Substitutions in a minibinder against a Hymenoscyphus TUDOR domain protein

The target was the hypervirulence associated protein TUDOR domain-containing protein from Hymenoscyphus.

Target sequence: MTRDEHQRKVEENEEERGGTVKKGEPSRFKPGATVYFDPGGNSALEGPYLISTVPSAKNYVLCDPTDHSVIKNGEVIRESKLVKG

Starting binder sequence: SQQKIQQLIDQLEQLFEQIAQLAQQAGQEEEDDDVQWLKDNNFQLGNIRSSDEFRKGMSPQKLQNLQKYLENLIKQAEEIIEKIKKKLKKAQQ

Every structure and outcome here reflects a prediction model's reading of the interface, not a laboratory measurement.

The first step put phenylalanine in place of Trp37 and aspartate in place of Gln44, both on the binder's second helix. The variant came out behind the starting design in the prediction. Trp37 had rested against the target's Lys30 and hydrogen-bonded to the backbone of its Pro31, while Gln44 had touched target Leu50. Phenylalanine lacks tryptophan's ring NH for such a bond, but the variant could not be placed reliably, and either substitution could have been responsible. The starting design remained the template, the best design so far and the basis for the next step.

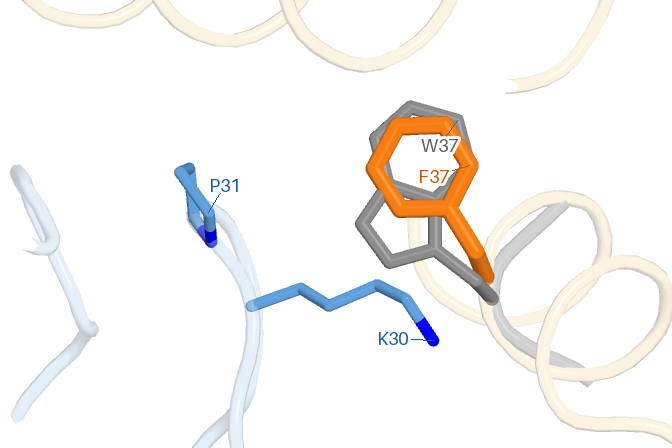
Phenylalanine (orange) in place of binder Trp37 (gray), overlaid on the template's pose, with target Lys30 and Pro31 (blue). Each close-up shows one of several predicted models, with close polar atoms joined by dashes; the text counts only contacts that most of the models share.

Step two combined glutamate in place of Gln18, on the first helix, with leucine in place of Ile48, on the second. Predicted affinity was much lower. Gln18 had made no consistent contact with the target, whereas Ile48 had leaned on its His68. That made position 48 the likelier cause, though the substitutions were not separated and the new binding arrangement was uncertain.

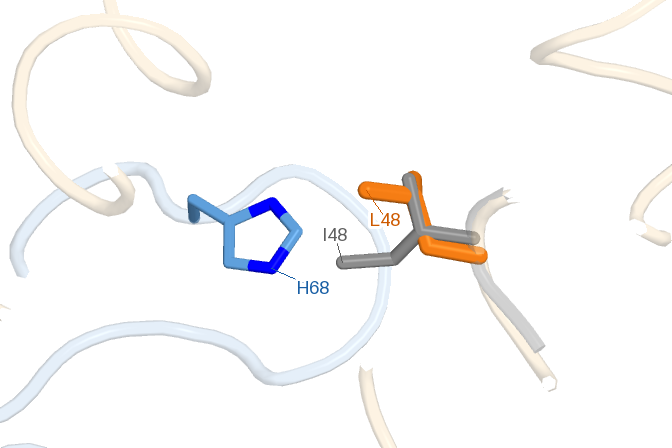
Leucine in place of binder Ile48, overlaid on the template's pose, with target His68.

Threonine in place of Asn65, on the fourth helix, was predicted to weaken binding greatly. Asparagine had fitted against His68 and Ser69 in a target loop, and no dependable pose emerged without it. Threonine is also small and polar, so the site may have needed the particular shape and chemistry of the amide.

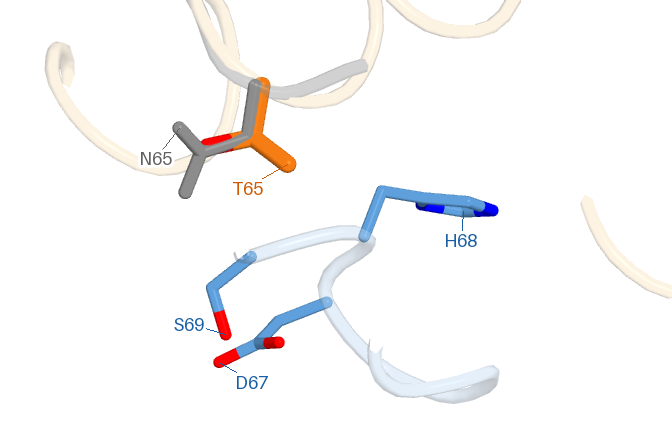
Threonine in place of binder Asn65, overlaid on the template's pose, with target Asp67, His68 and Ser69.

With glutamate in place of Asp34, on the second helix, the binder came out far behind in the prediction. Asp34 had formed a salt bridge with the target's Lys30. Glutamate kept the negative charge but added a methylene group, which suggests that reach mattered here, although the variant's pose was too uncertain to confirm this.

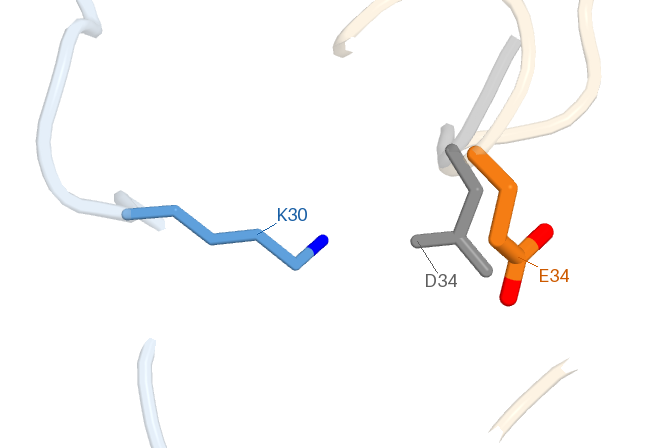
Glutamate in place of binder Asp34, overlaid on the template's pose, with target Lys30.

Step five put glutamate in place of Gln67 and alanine in place of Gln76, both on the binder's fourth helix. This design was predicted to bind much more tightly. Position 67 had no lasting target contact before or after. Gln76 had lain against the target's Lys30 and Pro31; alanine only grazed Pro31, and binder Ile80 now met Lys30. The smaller side chain may have let the helix settle against this loop, but a contribution from the new charge could not be excluded. Both substitutions were carried forward in the new template.

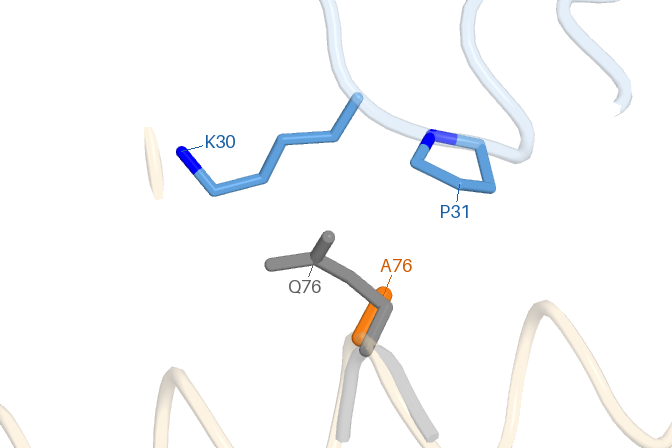
Alanine in place of binder Gln76, with target Lys30 and Pro31.

Tryptophan in place of Tyr69, on the binder's fourth helix, was predicted to be very harmful. Tyrosine had nestled among the target's Gly32, Leu50, Cys63 and His68, of which tryptophan kept only Leu50 and His68. Binder Leu66 also lost His68, and Gln44 lost the hydrogen bond it made in this template to the backbone of target Gly32. The larger ring probably fitted poorly and disturbed its neighbors.

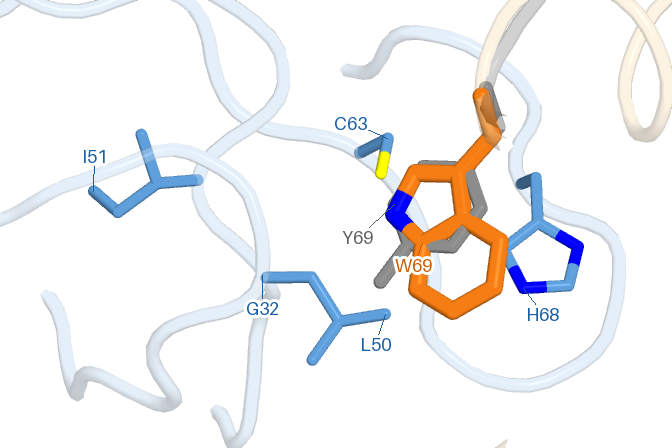
Tryptophan in place of binder Tyr69, with the template overlaid on the new pose near target Gly32, Leu50, Cys63 and His68.

Next came threonine in place of Trp37, and predicted affinity was far lower. Threonine touched the target's Ala33 but gave up tryptophan's contact with Lys30 and its hydrogen bond to the Pro31 backbone. Binder Asp34 gained some packing against Lys30, apparently too little to compensate. A short side chain seemed unable to stand in for the broad indole ring.

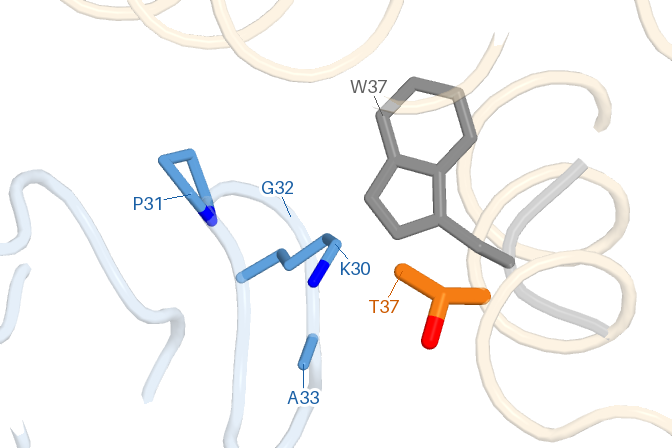
Threonine in place of binder Trp37, with target Lys30, Pro31, Gly32 and Ala33.

Step eight paired serine in place of Leu66 with methionine in place of Tyr69, both on the fourth helix. The pair was predicted to weaken binding sharply. Serine traded leucine's packing against target His68 for a hydrogen bond to it. Methionine kept His68 and reached the target's Pro31 and Ser52, but left Gly32, Leu50 and Cys63. The new contacts were presumably worth less than the old, though the loss could not be assigned to either substitution.

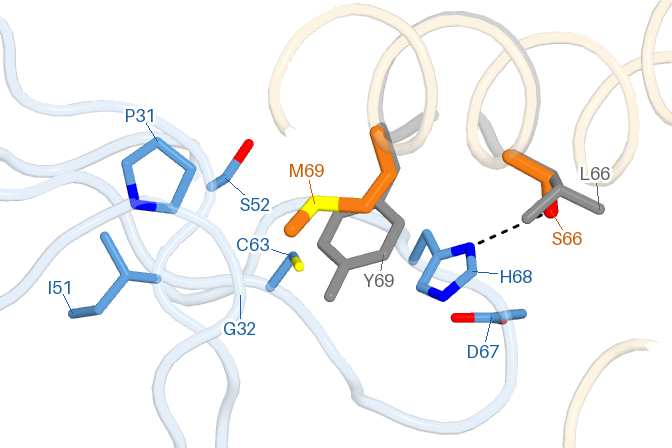
Serine and methionine in place of binder Leu66 and Tyr69, with target residues including Pro31, Ser52, Cys63 and His68.

Phenylalanine in place of Leu66 was predicted to be harmless, with no real gain. The ring lay against the target's His68 as leucine had, suggesting that either sizable hydrophobic side chain could cover the histidine. The template kept leucine.

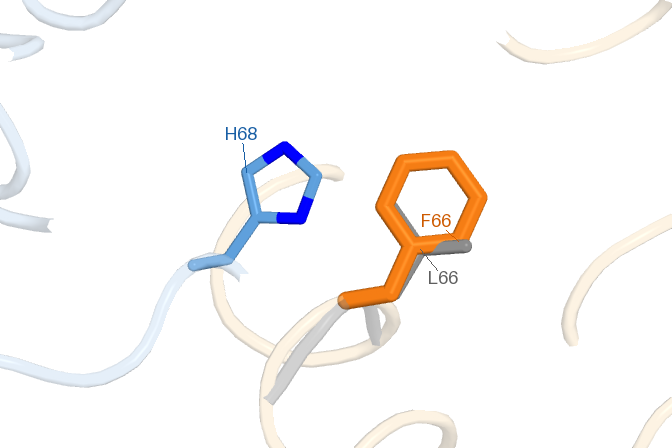
Phenylalanine in place of binder Leu66, with the template overlaid on the new pose near target His68.

In step ten, serine in place of Leu66 was joined by tryptophan in place of Ala76, and the variant was predicted to bind much more weakly. Leu66 had covered target His68 and Ala76 had brushed target Pro31, but the new contacts could not be modelled with confidence. Lost hydrophobic surface at 66 and crowding at 76 were both plausible causes.

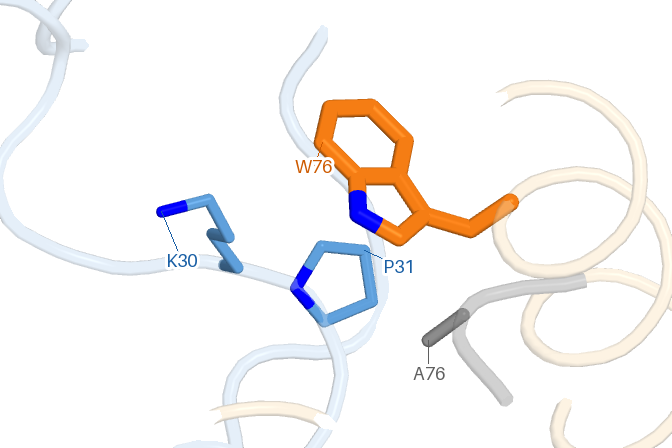
Tryptophan in place of binder Ala76, with target Lys30 and Pro31.

Valine in place of Ile80, further along the fourth helix, came out about level in the prediction. Though one carbon smaller, valine still reached the target's Lys30. A close approach between that lysine and the binder's Lys83, both positive, also disappeared, without evident benefit. Isoleucine stayed in the template.

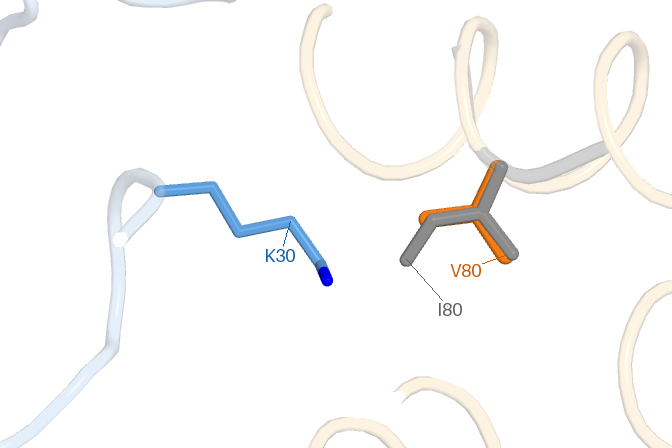
Valine in place of binder Ile80, with the template overlaid on the new pose near target Lys30.

Step twelve introduced methionine in place of Gln44 and, on the fourth helix, tyrosine in place of Leu73. Together they were predicted to be very harmful. Gln44 had hydrogen-bonded to the backbone of target Gly32, and Leu73 had sat against target Pro31. Methionine cannot donate such a bond, and tyrosine may have been too bulky beside the proline, but with no trustworthy pose both explanations remained conjecture.

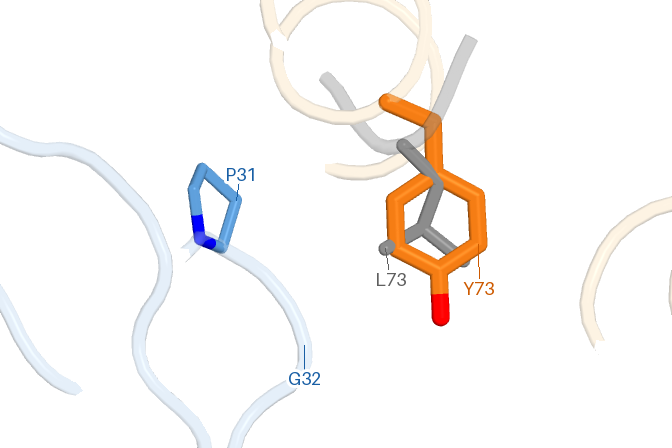
Tyrosine in place of binder Leu73, with target Pro31 and Gly32.

Glutamine in place of Asn41, on the second helix, together with methionine in place of Ile80, left predicted affinity essentially unchanged. Glutamine preserved the contact with target Gly32 and added a hydrogen bond to its backbone, while methionine took over the contact with target Lys30. An extra hydrogen bond need not help, since polar groups must shed water to form it. Neither substitution was kept.

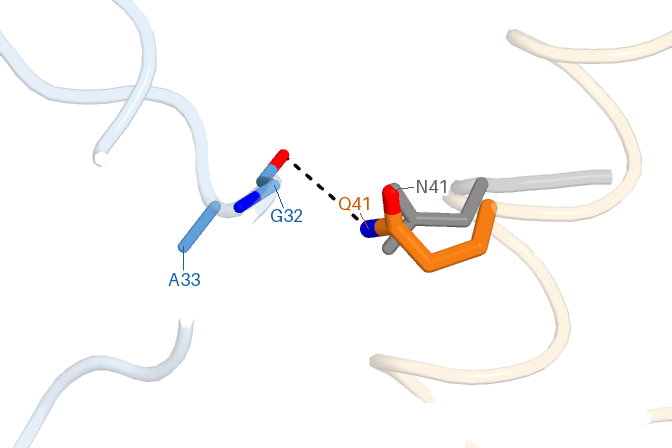
Glutamine in place of binder Asn41, with target Gly32 and Ala33.

Asparagine in place of Trp37 came out far behind the template in the prediction. It merely skimmed the target's Ala33, and the interactions with Lys30 and Pro31 were gone. Like threonine, asparagine can donate a hydrogen bond, but it probably lacked the reach and flat surface that tryptophan offered this loop.

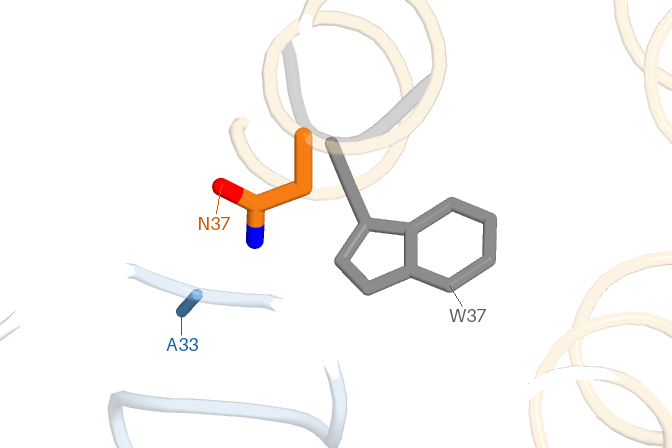
Asparagine in place of binder Trp37, with the template overlaid on the new pose near target Ala33.

Step fifteen put isoleucine in place of Gln44 and leucine in place of Asn65, and predicted affinity was much lower. Each exchanged an amide for a hydrocarbon, the former where the binder had bonded to target Gly32 and the latter where it had met target His68 and Ser69. The complex was too uncertain to show which loss mattered.

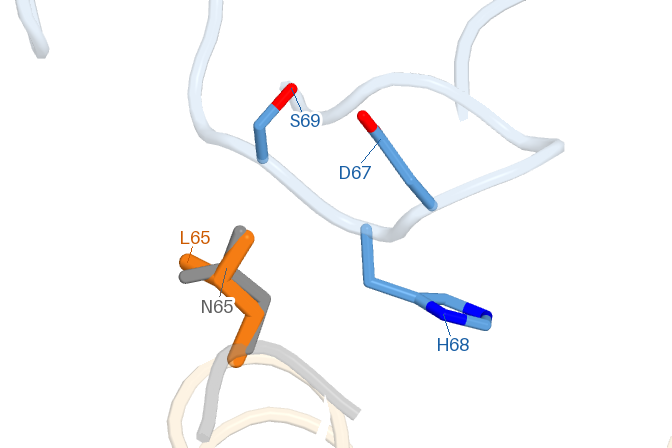
Leucine in place of binder Asn65, with target Asp67, His68 and Ser69.

Aspartate in place of Gln44, with glutamate in place of Tyr69, was predicted to weaken binding severely. No reliable arrangement replaced the old one, in which Gln44 had bonded to target Gly32 and Tyr69 had spanned Gly32, Leu50, Cys63 and His68. Burying a carboxylate against that largely nonpolar patch would probably be costly, although aspartate may have contributed too.

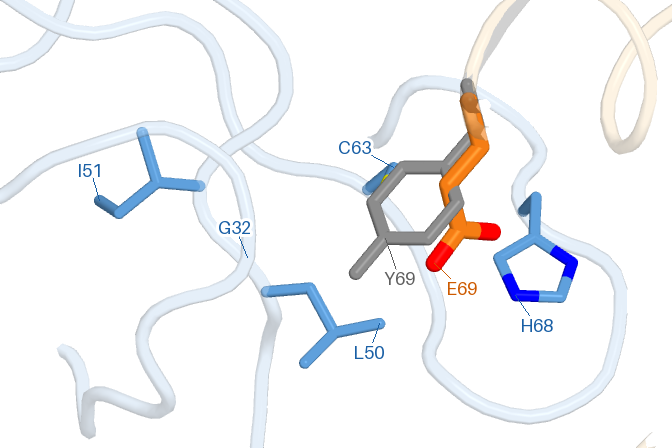
Glutamate in place of binder Tyr69, overlaid on the template's pose, with target Gly32, Leu50, Cys63 and His68.

Step seventeen made a single substitution, leucine in place of Asn65, and the binder was predicted to bind far more weakly. Leucine still touched the target's Ser69 but lost His68. This substitution could therefore have accounted for step fifteen by itself. Since threonine had also fared badly, neither similar size nor polarity alone seemed enough to replace asparagine.

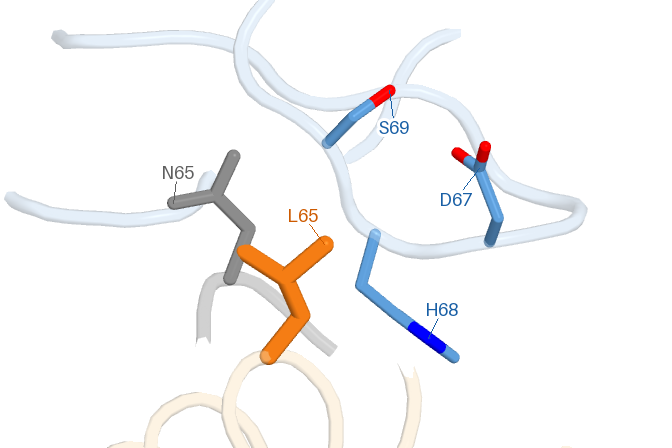
Leucine in place of binder Asn65, beside target Asp67, His68 and Ser69.

Aspartate in place of Gln44 and alanine in place of Leu66 together came out far behind in the prediction. Aspartate lost the hydrogen bond to target Gly32 and found no stable partner, while alanine kept only a glancing contact with target His68. Both side chains may have been too short, but their effects could not be separated.

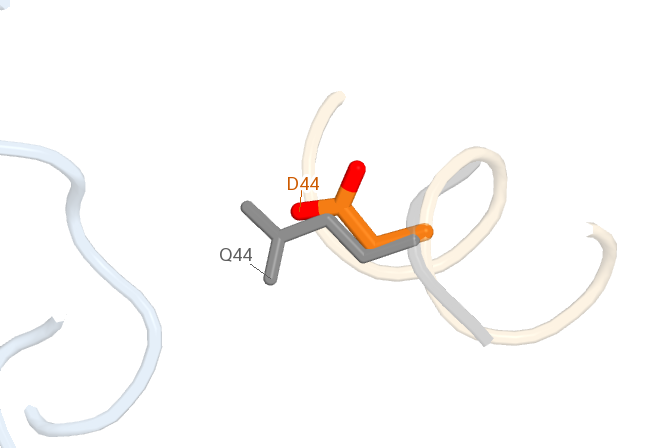
Aspartate in place of binder Gln44, with the template overlaid on the new pose.

Lysine in place of Gln44 was predicted to strengthen binding. It retained the hydrogen bond to the backbone of target Gly32 and added one to Thr34 on the same target strand. Its long, flexible chain probably brought the terminal amino group within reach of both acceptors. The substitution was carried forward into the template.

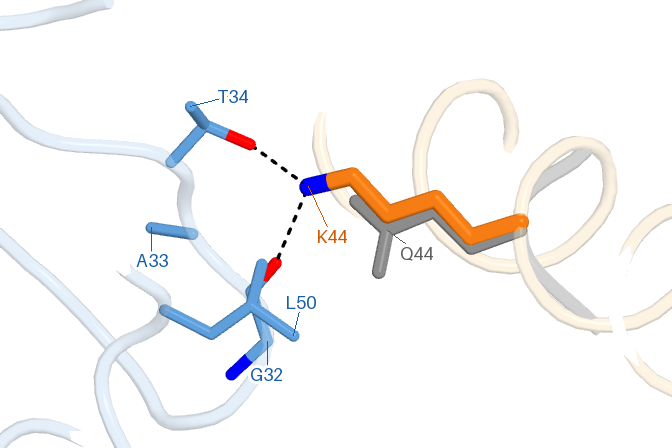
Lysine in place of binder Gln44, with the template overlaid on the new pose near target Gly32, Ala33, Thr34 and Leu50.

The best design overall thus had lysine in place of Gln44, glutamate in place of Gln67 and alanine in place of Gln76. Its interface was modelled with confidence, and it was predicted to bind much more tightly than the starting design.

Final binder sequence: SQQKIQQLIDQLEQLFEQIAQLAQQAGQEEEDDDVQWLKDNNFKLGNIRSSDEFRKGMSPQKLQNLEKYLENLIKAAEEIIEKIKKKLKKAQQ

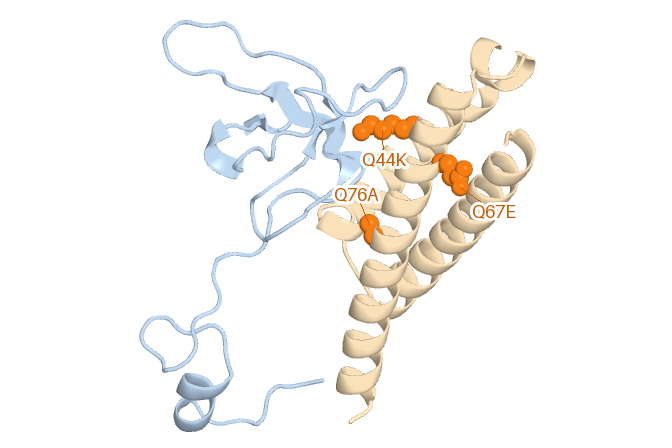
The whole final complex, with the target pale blue, the binder pale orange and the side chains that differ from the start as orange spheres.

The predictions favored a binder that engaged this target through its second and fourth helices. On the second, they preferred aspartate at 34 for the salt bridge to target Lys30, tryptophan at 37 to cover that lysine and bond to the Pro31 backbone, and a long hydrogen-bond donor at 44, with lysine reaching target Gly32 and Thr34. On the fourth, they preferred asparagine at 65 against target His68 and Ser69, leucine or phenylalanine at 66 over His68, and tyrosine at 69 among target Gly32, Leu50, Cys63 and His68. Leucine at 73 and a small residue at 76 appeared to suit target Pro31, although those positions were only ever changed alongside others. Binder positions 41 and 80 seemed more tolerant, accepting either amide at 41 and isoleucine, valine or methionine at 80.

The predictions argued against small polar residues at 37, and against even modest-looking exchanges at 34, 65 and 69: glutamate for aspartate, threonine or leucine for asparagine, and tryptophan for tyrosine. Acidic or hydrophobic residues at 44, small ones at 66, nonaromatic ones at 69, large aromatics at 73 or 76 and leucine at 48 also looked best avoided, with the caution that this evidence came only from paired substitutions.